Side-chain substitutions in a minibinder against an SHSP domain

The target was an SHSP (small heat shock protein) domain-containing protein from Acidobacteriota, possibly a single domain of it, with the sequence: MAFARWDPIRDLLAIQQRLAQFAPGPTGWVPPVDLHETAEQYILIAEVPGLQRDDLEIRLHDGHLVLSGVRREPPVACEQYHRIERGHGSFSRTFHLPLPVDADRIVADLRDGVLTISCPKSDSVSRRIQVK

The starting design was a minibinder of 94 residues: HHHHHHGELEYEVEPIQYKGVNARVVVLQFGDQKRLYILIRVGDWKFIIEYPNVERLEDVIFDRETGILYIDFRRNGRIVRVRIDLNYLAAQAQ

Predicted complex (target, then binder):
């Protein structure tokens, strides 16, 4: 009974439906993202101005890091537009992580509209392979 | 009813709450394929860990003393054990 009010499963299903929905218009917004790699981890840095943590979803899927979310249009009624430059809508960015990561050690931080995601590499992968 | 491009809930395991981490283990059916999801909420953060090609969820065990979640599922005829240490995730609770 309790899961019917707030249910992360319903959020997952709703996101799957929205991502499957056909809407490749030019008005869509996709965050600018950098992906860095160090010896110990992958670090993703994304510009997501105006988004809150609850607007974002971070998924690890079979060697891929998926950042998704929604940038909502302000609920402003107007008679006409003079200039529209900001994008809105659902987005998804997918990044291949060549080396395995420890999913339970993922760290996310959102500060001043900049999202940072740290994905530590698995211990077995952090060992360097010696070249003969 | 829409088939194959979205999942239908097959299993949901009792929610696990530990030091501000809320975790649920879910299996969704996509046609004749199954996927296992670990849905994690820590404060306002939502994390999802996804495993494809799942034949059957075998067991979910949470060791409350250690904070370690064990998930056993069958894949390609073998049991795969996933180990999730919720203590790392709990550190992100604000």
């Amino acid at each position: 009974m309790a899961f019917a009010r707030w249910d992360p499963i319903r959020d997952l299903l709703a996101i799957q439906q929205r991502l499957a929905q056909f809407a490749p218009g030019p008005t869509g917004w996709v965050p600018p993202v950098d992906l860095h790699e160090t010896a110990e981890q992958y670090i993703l840095i994304a510009e997501v101005p105006g988004l809150q943590r609850d607007d974002l979803e971070i998924r690890l899927h079979d060697g891929h890091l998926v950042l998704s979310g929604v940038r909502r249009e302000p609920p402003v009624a107007c008679e006409q537009y003079h200039r529209i430059e900001r994008g809105h809508g659902s987005f998804s960015r997918t990044f291949h992580l060549p080396l395995p990561v420890d999913a339970d050690r993922i760290v996310a931080d959102l500060r001043d509209g900049v999202l940072t995601i740290s994905c530590p590499k698995s211990d077995s992968v952090s060992r360097r392979i010696q070249v003969k | 009813h829409h088939h194959h491009h979205h999942g239908e809930l097959e299993y949901e395991v009792e929610p696990i709450q530990y030091k501000g981490v809320n975790a649920r283990v879910v299996v969704l059916q996509f046609g004749d394929q199954k996927r296992l999801y670990i849905l994690i909420r820590v404060g306002d953060w939502k994390f999802i860990i996804e495993y494809p090609n799942v034949e059957r969820l075998e067991d979910v065990i949470f060791d409350r003393e250690t904070g370690i979640l064990y998930i056993d599922f069958r894949r390609n005829g073998r049991i795969v054990r996933v180990r999730i240490d919720l203590n790392y995730l709990a550190a992100q609770a604000q």

Nothing was measured experimentally; all structures and binding effects were computational predictions.

The starting design laid its fifth strand alongside a strand of the target, with binder K46, I48 and E50 making backbone hydrogen bonds to target I58 and L60. From the same strand, W45 and F47 reached into a largely hydrophobic surface that included target I58, I106, A108, L110 and L115. The binder's helix and the residues just before it followed the target from D104 to A108. The binder's third and fourth strands met the target's N-terminal region, from W6 to Q16. This design was the first baseline, the running best on which substitutions were made and against which they were judged.

Round 1. With the substitutions G7A/K46E, the binder was predicted to bind much less strongly. G7, in a loop, had only grazed target L13 and Q16, whereas K46 had rested against target D54 and hydrogen-bonded to its backbone. The variant could not be placed reliably on the target. Glutamate may have been repelled by target D54 and E57, although the loss of a flexible glycine could also have contributed. The baseline was unchanged.

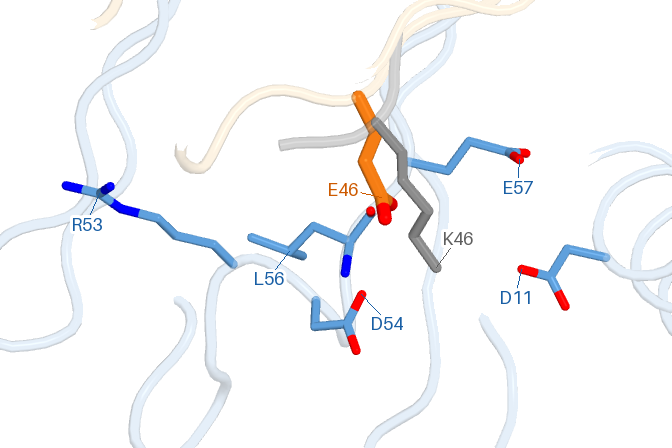
K46E is laid onto the earlier design's pose, with the old side chain gray, the new one orange and target residues, including R53, D54 and E57, blue. Throughout, dashed lines are the polar contacts of just the one model drawn; the description keeps to bonds found in a majority of the models.

Round 2. The predicted effect of R41Q/D85Y was to weaken binding greatly. R41, on the fourth strand, had lain against target W6, and the backbone of D85, just before the helix, had hydrogen-bonded to target D104. No dependable model of the new complex emerged. Glutamine may have covered the tryptophan less well than arginine, or tyrosine may have been too bulky at position 85. Neither was retained.

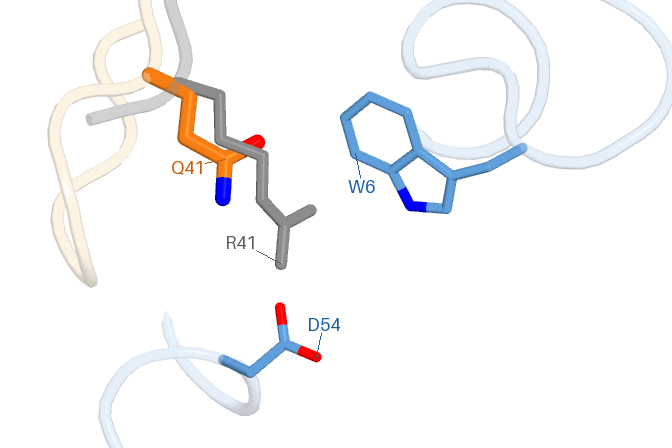
R41Q is superimposed on the earlier design's pose beside target W6 and D54.

Round 3. With R24I/R41F, the modelled complex seemed far more loosely bound. The two arginines, on the third and fourth strands, had touched target P8 and W6 respectively. Hydrophobic replacements might appear to suit such partners, but the variant had no well-defined position on the target, so its contacts offered no explanation. The pair was discarded.

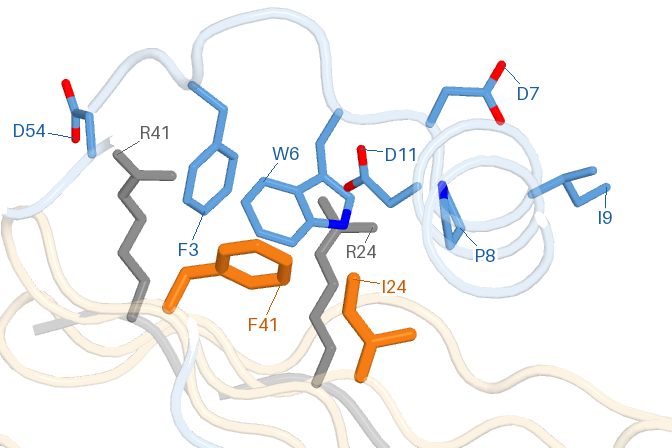
R24I/R41F is shown with target residues including W6, D7, P8 and I9.

Round 4. Once altered by V26L/Q92A, the binder was expected to bind less strongly. On the third strand, the larger L26 exchanged contact with target I9 for contact with target P8 and L12. In the helix, A92 still touched target V107 but could not make glutamine's hydrogen bonds to the backbone of target I106 and A108. Their loss was a plausible cause, though it could not be separated from the repacking at position 26. The baseline stood.

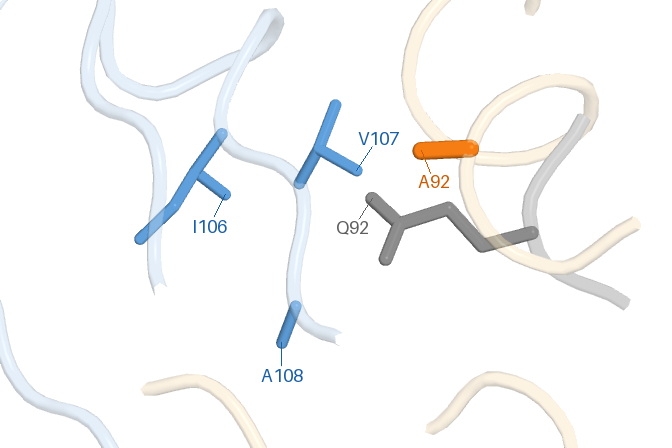
Q92A is shown beside target I106, V107 and A108.

Round 5. What I49V/I84T did to computed binding was weaken it. V49, on the pairing strand, kept the contact with target A103, while T84, on the eighth strand, scarcely reached target D104, against which isoleucine had rested. Both substitutions removed nonpolar bulk, which may have loosened the packing, and neither was carried forward.

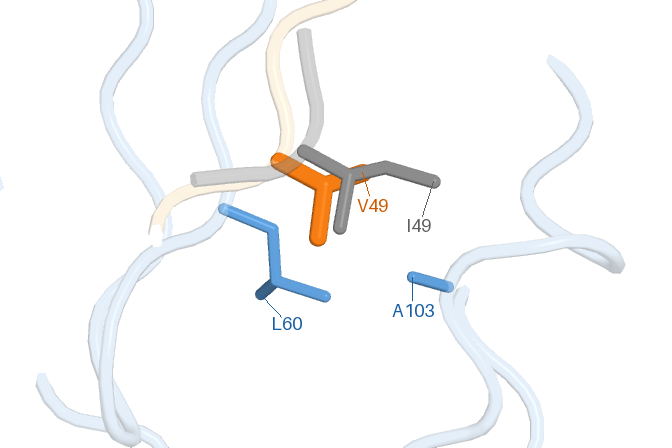
I49V is shown with target L60 and A103.

Round 6. With W45H/F47D, the predicted association was much looser. W45 had contacted target R53, I58, A108, D109, L110 and L115, and F47 had lain against target I58, I106 and A108. No credible arrangement was found for the variant, and it was set aside. A smaller polar ring and a carboxylate were probably poor partners for this surface, since burying a charge among nonpolar groups strips away its water with little in return.

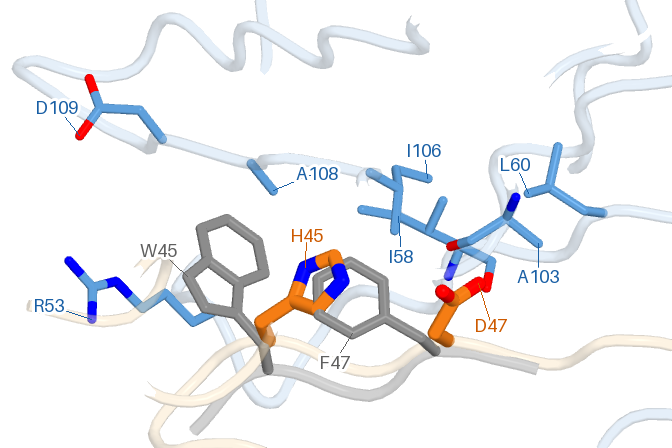
W45H/F47D is overlaid on the earlier design's pose near target R53, I58, I106 and A108.

Round 7. Carrying F30Y, the binder was predicted to bind about as strongly as before. The ring, on the third strand, stayed against target Q16, and tyrosine added a hydrogen bond to it. Such a bond may do little more than replace those that both groups would otherwise make with water. The baseline kept F30.

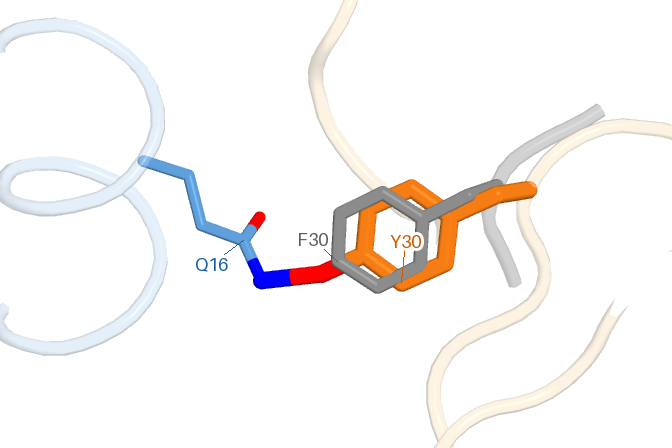
F30Y is shown next to target Q16.

Round 8. The computed effect of R35S/W45M was a severe weakening of binding. R35, on the fourth strand, had only brushed target H61, whereas W45 had spread across the surface around target I58, A108 and L110. The variant's placement was uncertain, and it was dropped. Flexible methionine may have been unable to stand in for a broad, rigid ring despite being hydrophobic, although R35S could have shared the responsibility.

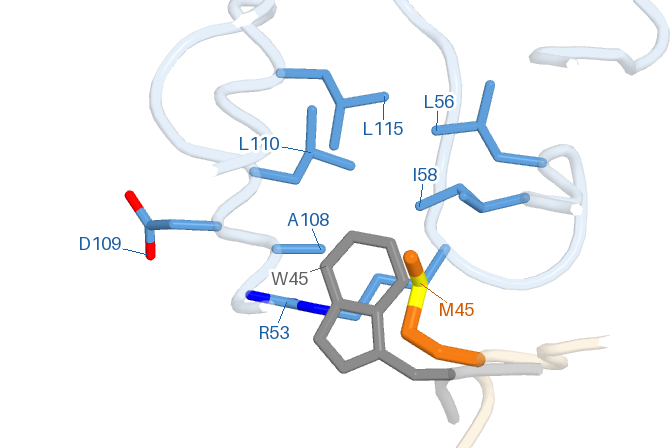
W45M is shown among target residues including R53, I58, L110 and L115.

Round 9. With Y88A, the modelled complex appeared much more loosely bound. The tyrosine, in the helix, had rested on target D104 and R105, but alanine kept only a glancing contact with the aspartate. Elsewhere, binder R41 lost target W6 and binder F47 lost target I106. This single substitution suggested that a large side chain at position 88 helped to seat the wider interface. Y88 stayed in the baseline.

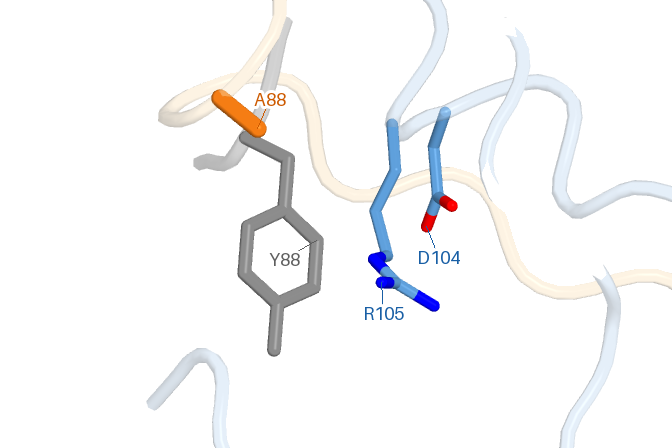
Y88A is shown with target D104 and R105.

Round 10. After K46Q/Y88K, the binder was expected to bind far less strongly. One substitution removed a positive charge from the pairing strand beside target D54, and the other replaced the ring beside target R105 with a positive charge. Either could have been unfavorable, but the complex was too poorly defined to reveal new contacts. The pair was not kept.

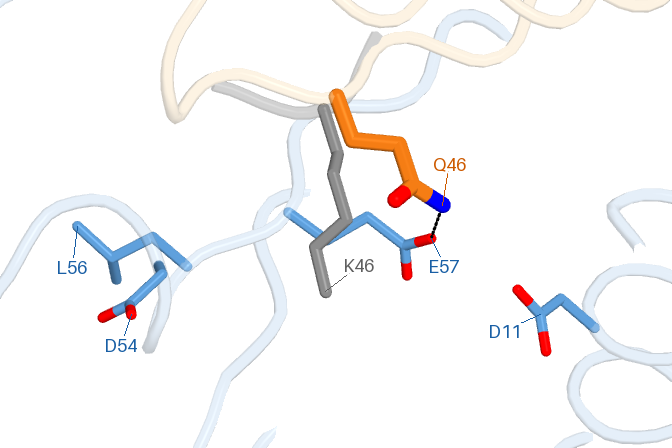
K46Q is shown near target D11, D54, L56 and E57.

Round 11. What Y88K alone did to predicted binding was weaken it. Lysine still lay against target D104 and R105, but brought its charge close to that of the arginine. A new salt bridge between binder R75 and target D62 evidently did not compensate, and the baseline remained. The loss was milder than with alanine, perhaps because the long chain preserved some packing. It was also milder than in round 10, implying that K46Q had carried a cost there.

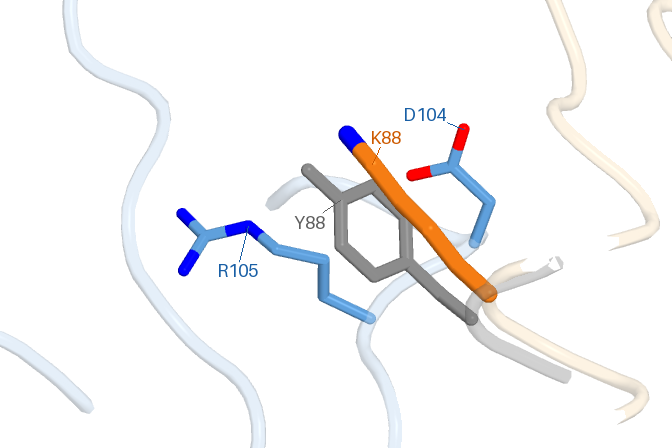
Y88K is shown beside target D104 and R105.

Round 12. With Y37F/F47K, the computed complex seemed far less tightly held. Y37, on the fourth strand, had touched target L12 and hydrogen-bonded to target Q16, and phenylalanine lacked the hydroxyl for that bond. F47K introduced a charge where a ring had met target I58, I106 and A108. The variant had no trustworthy binding geometry and was rejected. As in round 6, a charge at position 47 was a likely cause but was not tested alone.

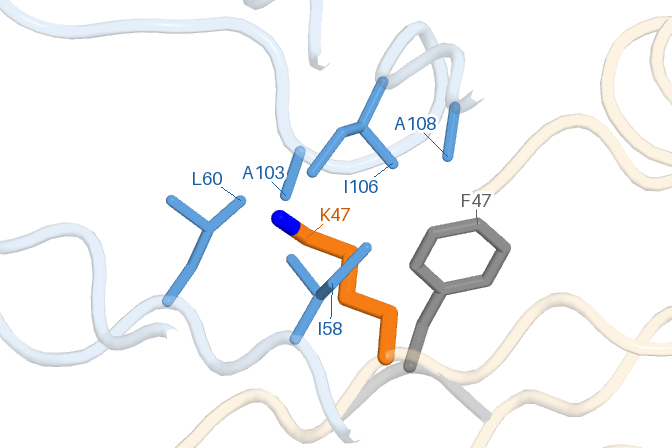
F47K is laid onto the earlier design's pose near target I58, L60, I106 and A108.

Round 13. Given D85N, the binder was predicted to bind more strongly. The backbone hydrogen bond from position 85 to target D104 was present before and after, so no new contact accounted for the gain. Asparagine has nearly the shape of aspartate without its charge, and it probably eased repulsion from target D104. This variant became the baseline.

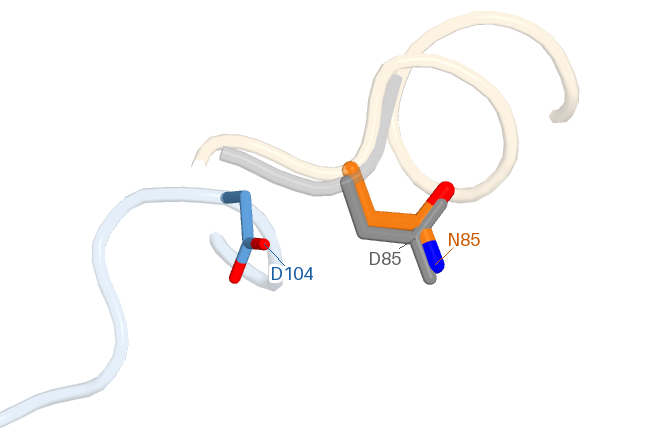
D85N is shown next to target D104.

Round 14. The expected effect of E50L/Y88N was to weaken binding sharply. In the new baseline, E50 formed a salt bridge with target R59 and a hydrogen bond to target H61. Leucine lost both, while keeping the backbone pairing with target L60 and the packing against the histidine. N88 touched target R105 but no longer target D104, which binder I84 also lost. Binder V26 shifted from target I9 to L12, and binder I48 gained target I15. Losses on both strand and helix may have contributed, and the pair was abandoned.

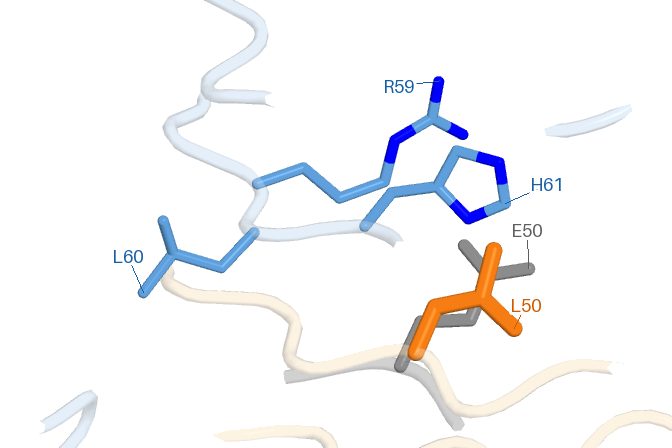
E50L is shown with target R59, L60 and H61.

Round 15. With P52S/N76D, the modelled complex seemed more tightly bound. P52, on the pairing strand, had leaned on target D62, whereas serine hydrogen-bonded to target H61. Loop position 76 made no lasting target contact in either form, but the adjacent R75 gained a salt bridge with target D62. Replacing proline also frees a backbone NH, which may have helped the strands pair. Neither substitution could be credited alone, and both joined D85N in the baseline.

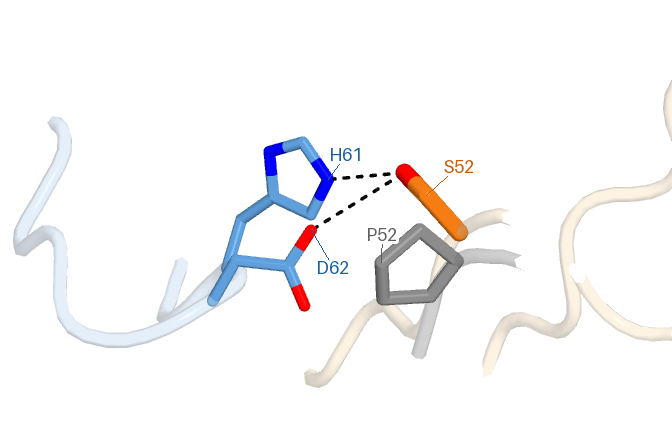
P52S is shown beside target H61 and D62.

Round 16. Altered by W45F/Y88E, the binder was predicted to bind much less strongly. F45 retained target R53, A108, D109 and L115 but fell short of target I58 and L110. E88 stayed against target D104 and R105, without the hydrogen bond that tyrosine had by now made to the arginine. Binder K46 also lost its packing against target D54, and binder Q94 its backbone hydrogen bond to target R53. The smaller ring probably covered its site incompletely, and glutamate may have been repelled by target D104. The baseline held.

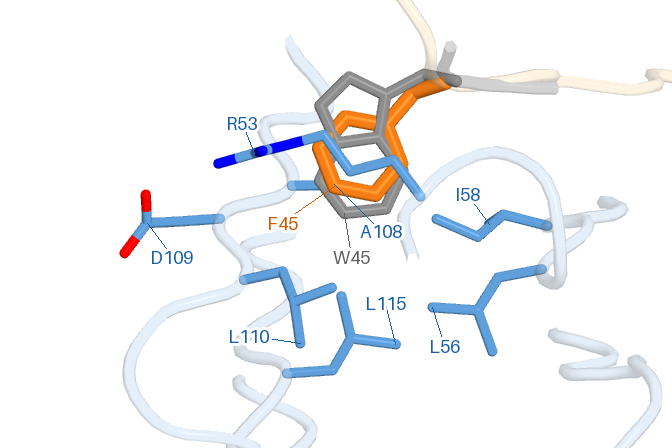
W45F is shown among target residues including I58, A108, L110 and L115.

Round 17. What Y37S/Q92N did to computed binding was strengthen it. S37 gave up tyrosine's contact with target L12 and found no stable replacement. N92 no longer touched target V107 but preserved the hydrogen bonds to the backbone of target I106 and A108. Target H61 gained packing from binder R35 and a hydrogen bond from binder E50. Binder R24 was no longer near the like charge of target R5, although binder R35 approached that of target R59. These mixed changes did not clearly explain the gain. Both substitutions entered the baseline.

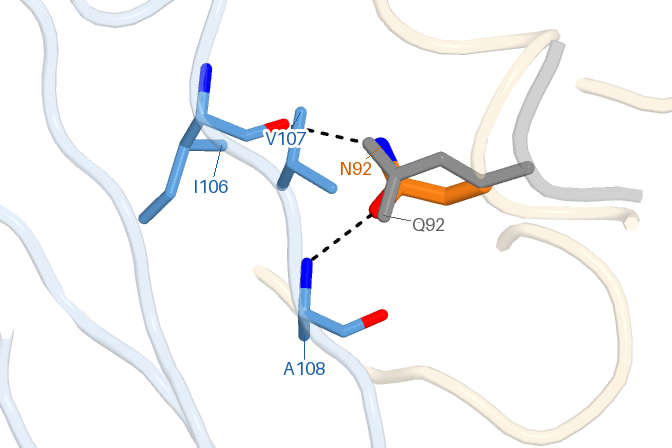
Q92N is shown with target I106, V107 and A108.

Round 18. With R24M/W45Q, the predicted complex was much more loosely bound. M24 kept target P8 and exchanged target W6 for I9. Q45 hydrogen-bonded to the backbone of target A108 but reproduced none of tryptophan's packing. Binder N92 lost its bonds to the target backbone, while binder S52 gained one to target D62. The vacated hydrophobic surface seemed the likeliest cause, though R24M could not be excluded. Neither was adopted.

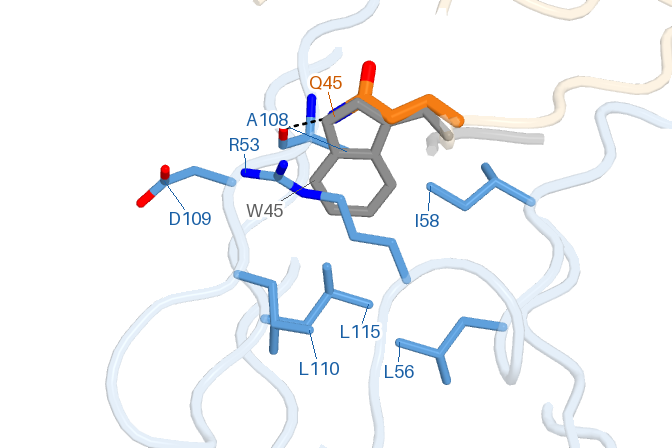
W45Q is shown with target residues including R53, I58, A108 and L110.

Round 19. With Y88F/L89M in its helix, the binder was expected to bind about as strongly as the baseline. F88 rested on target D104 and R105 as tyrosine had, suggesting that the ring mattered more than its hydroxyl. M89 kept target D104 and also reached target I106, and binder I84 regained target D104. The added contacts brought no evident advantage, and the baseline was retained.

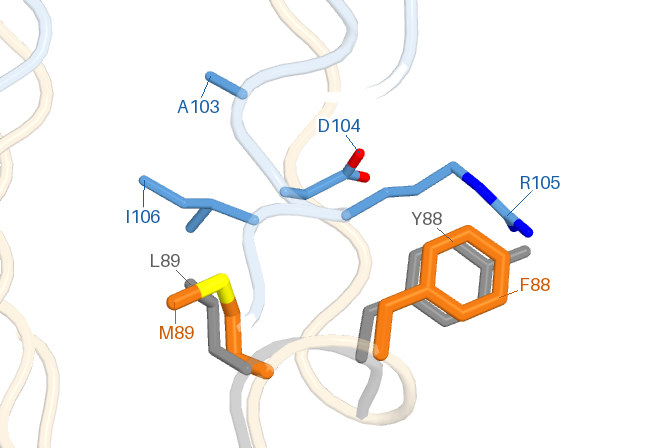
Y88F/L89M is shown beside target A103, D104, R105 and I106.

The best design overall came from round 17, carried Y37S/P52S/N76D/D85N/Q92N, and was predicted to bind far more strongly than the starting design, through a confidently modelled interface. Its sequence was: HHHHHHGELEYEVEPIQYKGVNARVVVLQFGDQKRLSILIRVGDWKFIIEYSNVERLEDVIFDRETGILYIDFRRDGRIVRVRINLNYLAANAQ

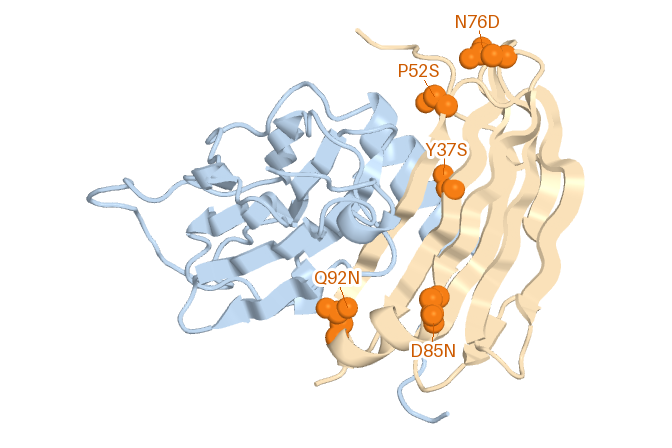
The whole final complex is shown with the target pale blue, the binder pale orange and the side chains that differ from the start as orange spheres.

The predictions favored a binder that paired its fifth strand with the target backbone at I58, L60 and D62, and covered the adjoining hydrophobic surface with W45 and F47. Every variant that replaced either ring fared much worse, although each carried a second substitution. Along the same strand, the favored design set K46 beside acidic target D54 and E57, I49 against target A103, E50 against target R59 and H61, and the small polar S52 beside target H61. Binder R75 supplied a countercharge for target D62.

Along target D104 to A108, the predictions favored neutral asparagine over aspartate at binder position 85 and an aromatic ring at 88, and were consistent with a need for an amide at 92 to bond to the target backbone. Contacts with the target's N-terminal region gave less consistent guidance: the ring of binder Y37 was dispensable, yet all paired substitutions involving binder R24 or R41 fared poorly. The changes to avoid, on this computed evidence, were a smaller side chain at 45, a charge at 47, removal of the complementary charges at 46 and 50, and loss of the ring at 88.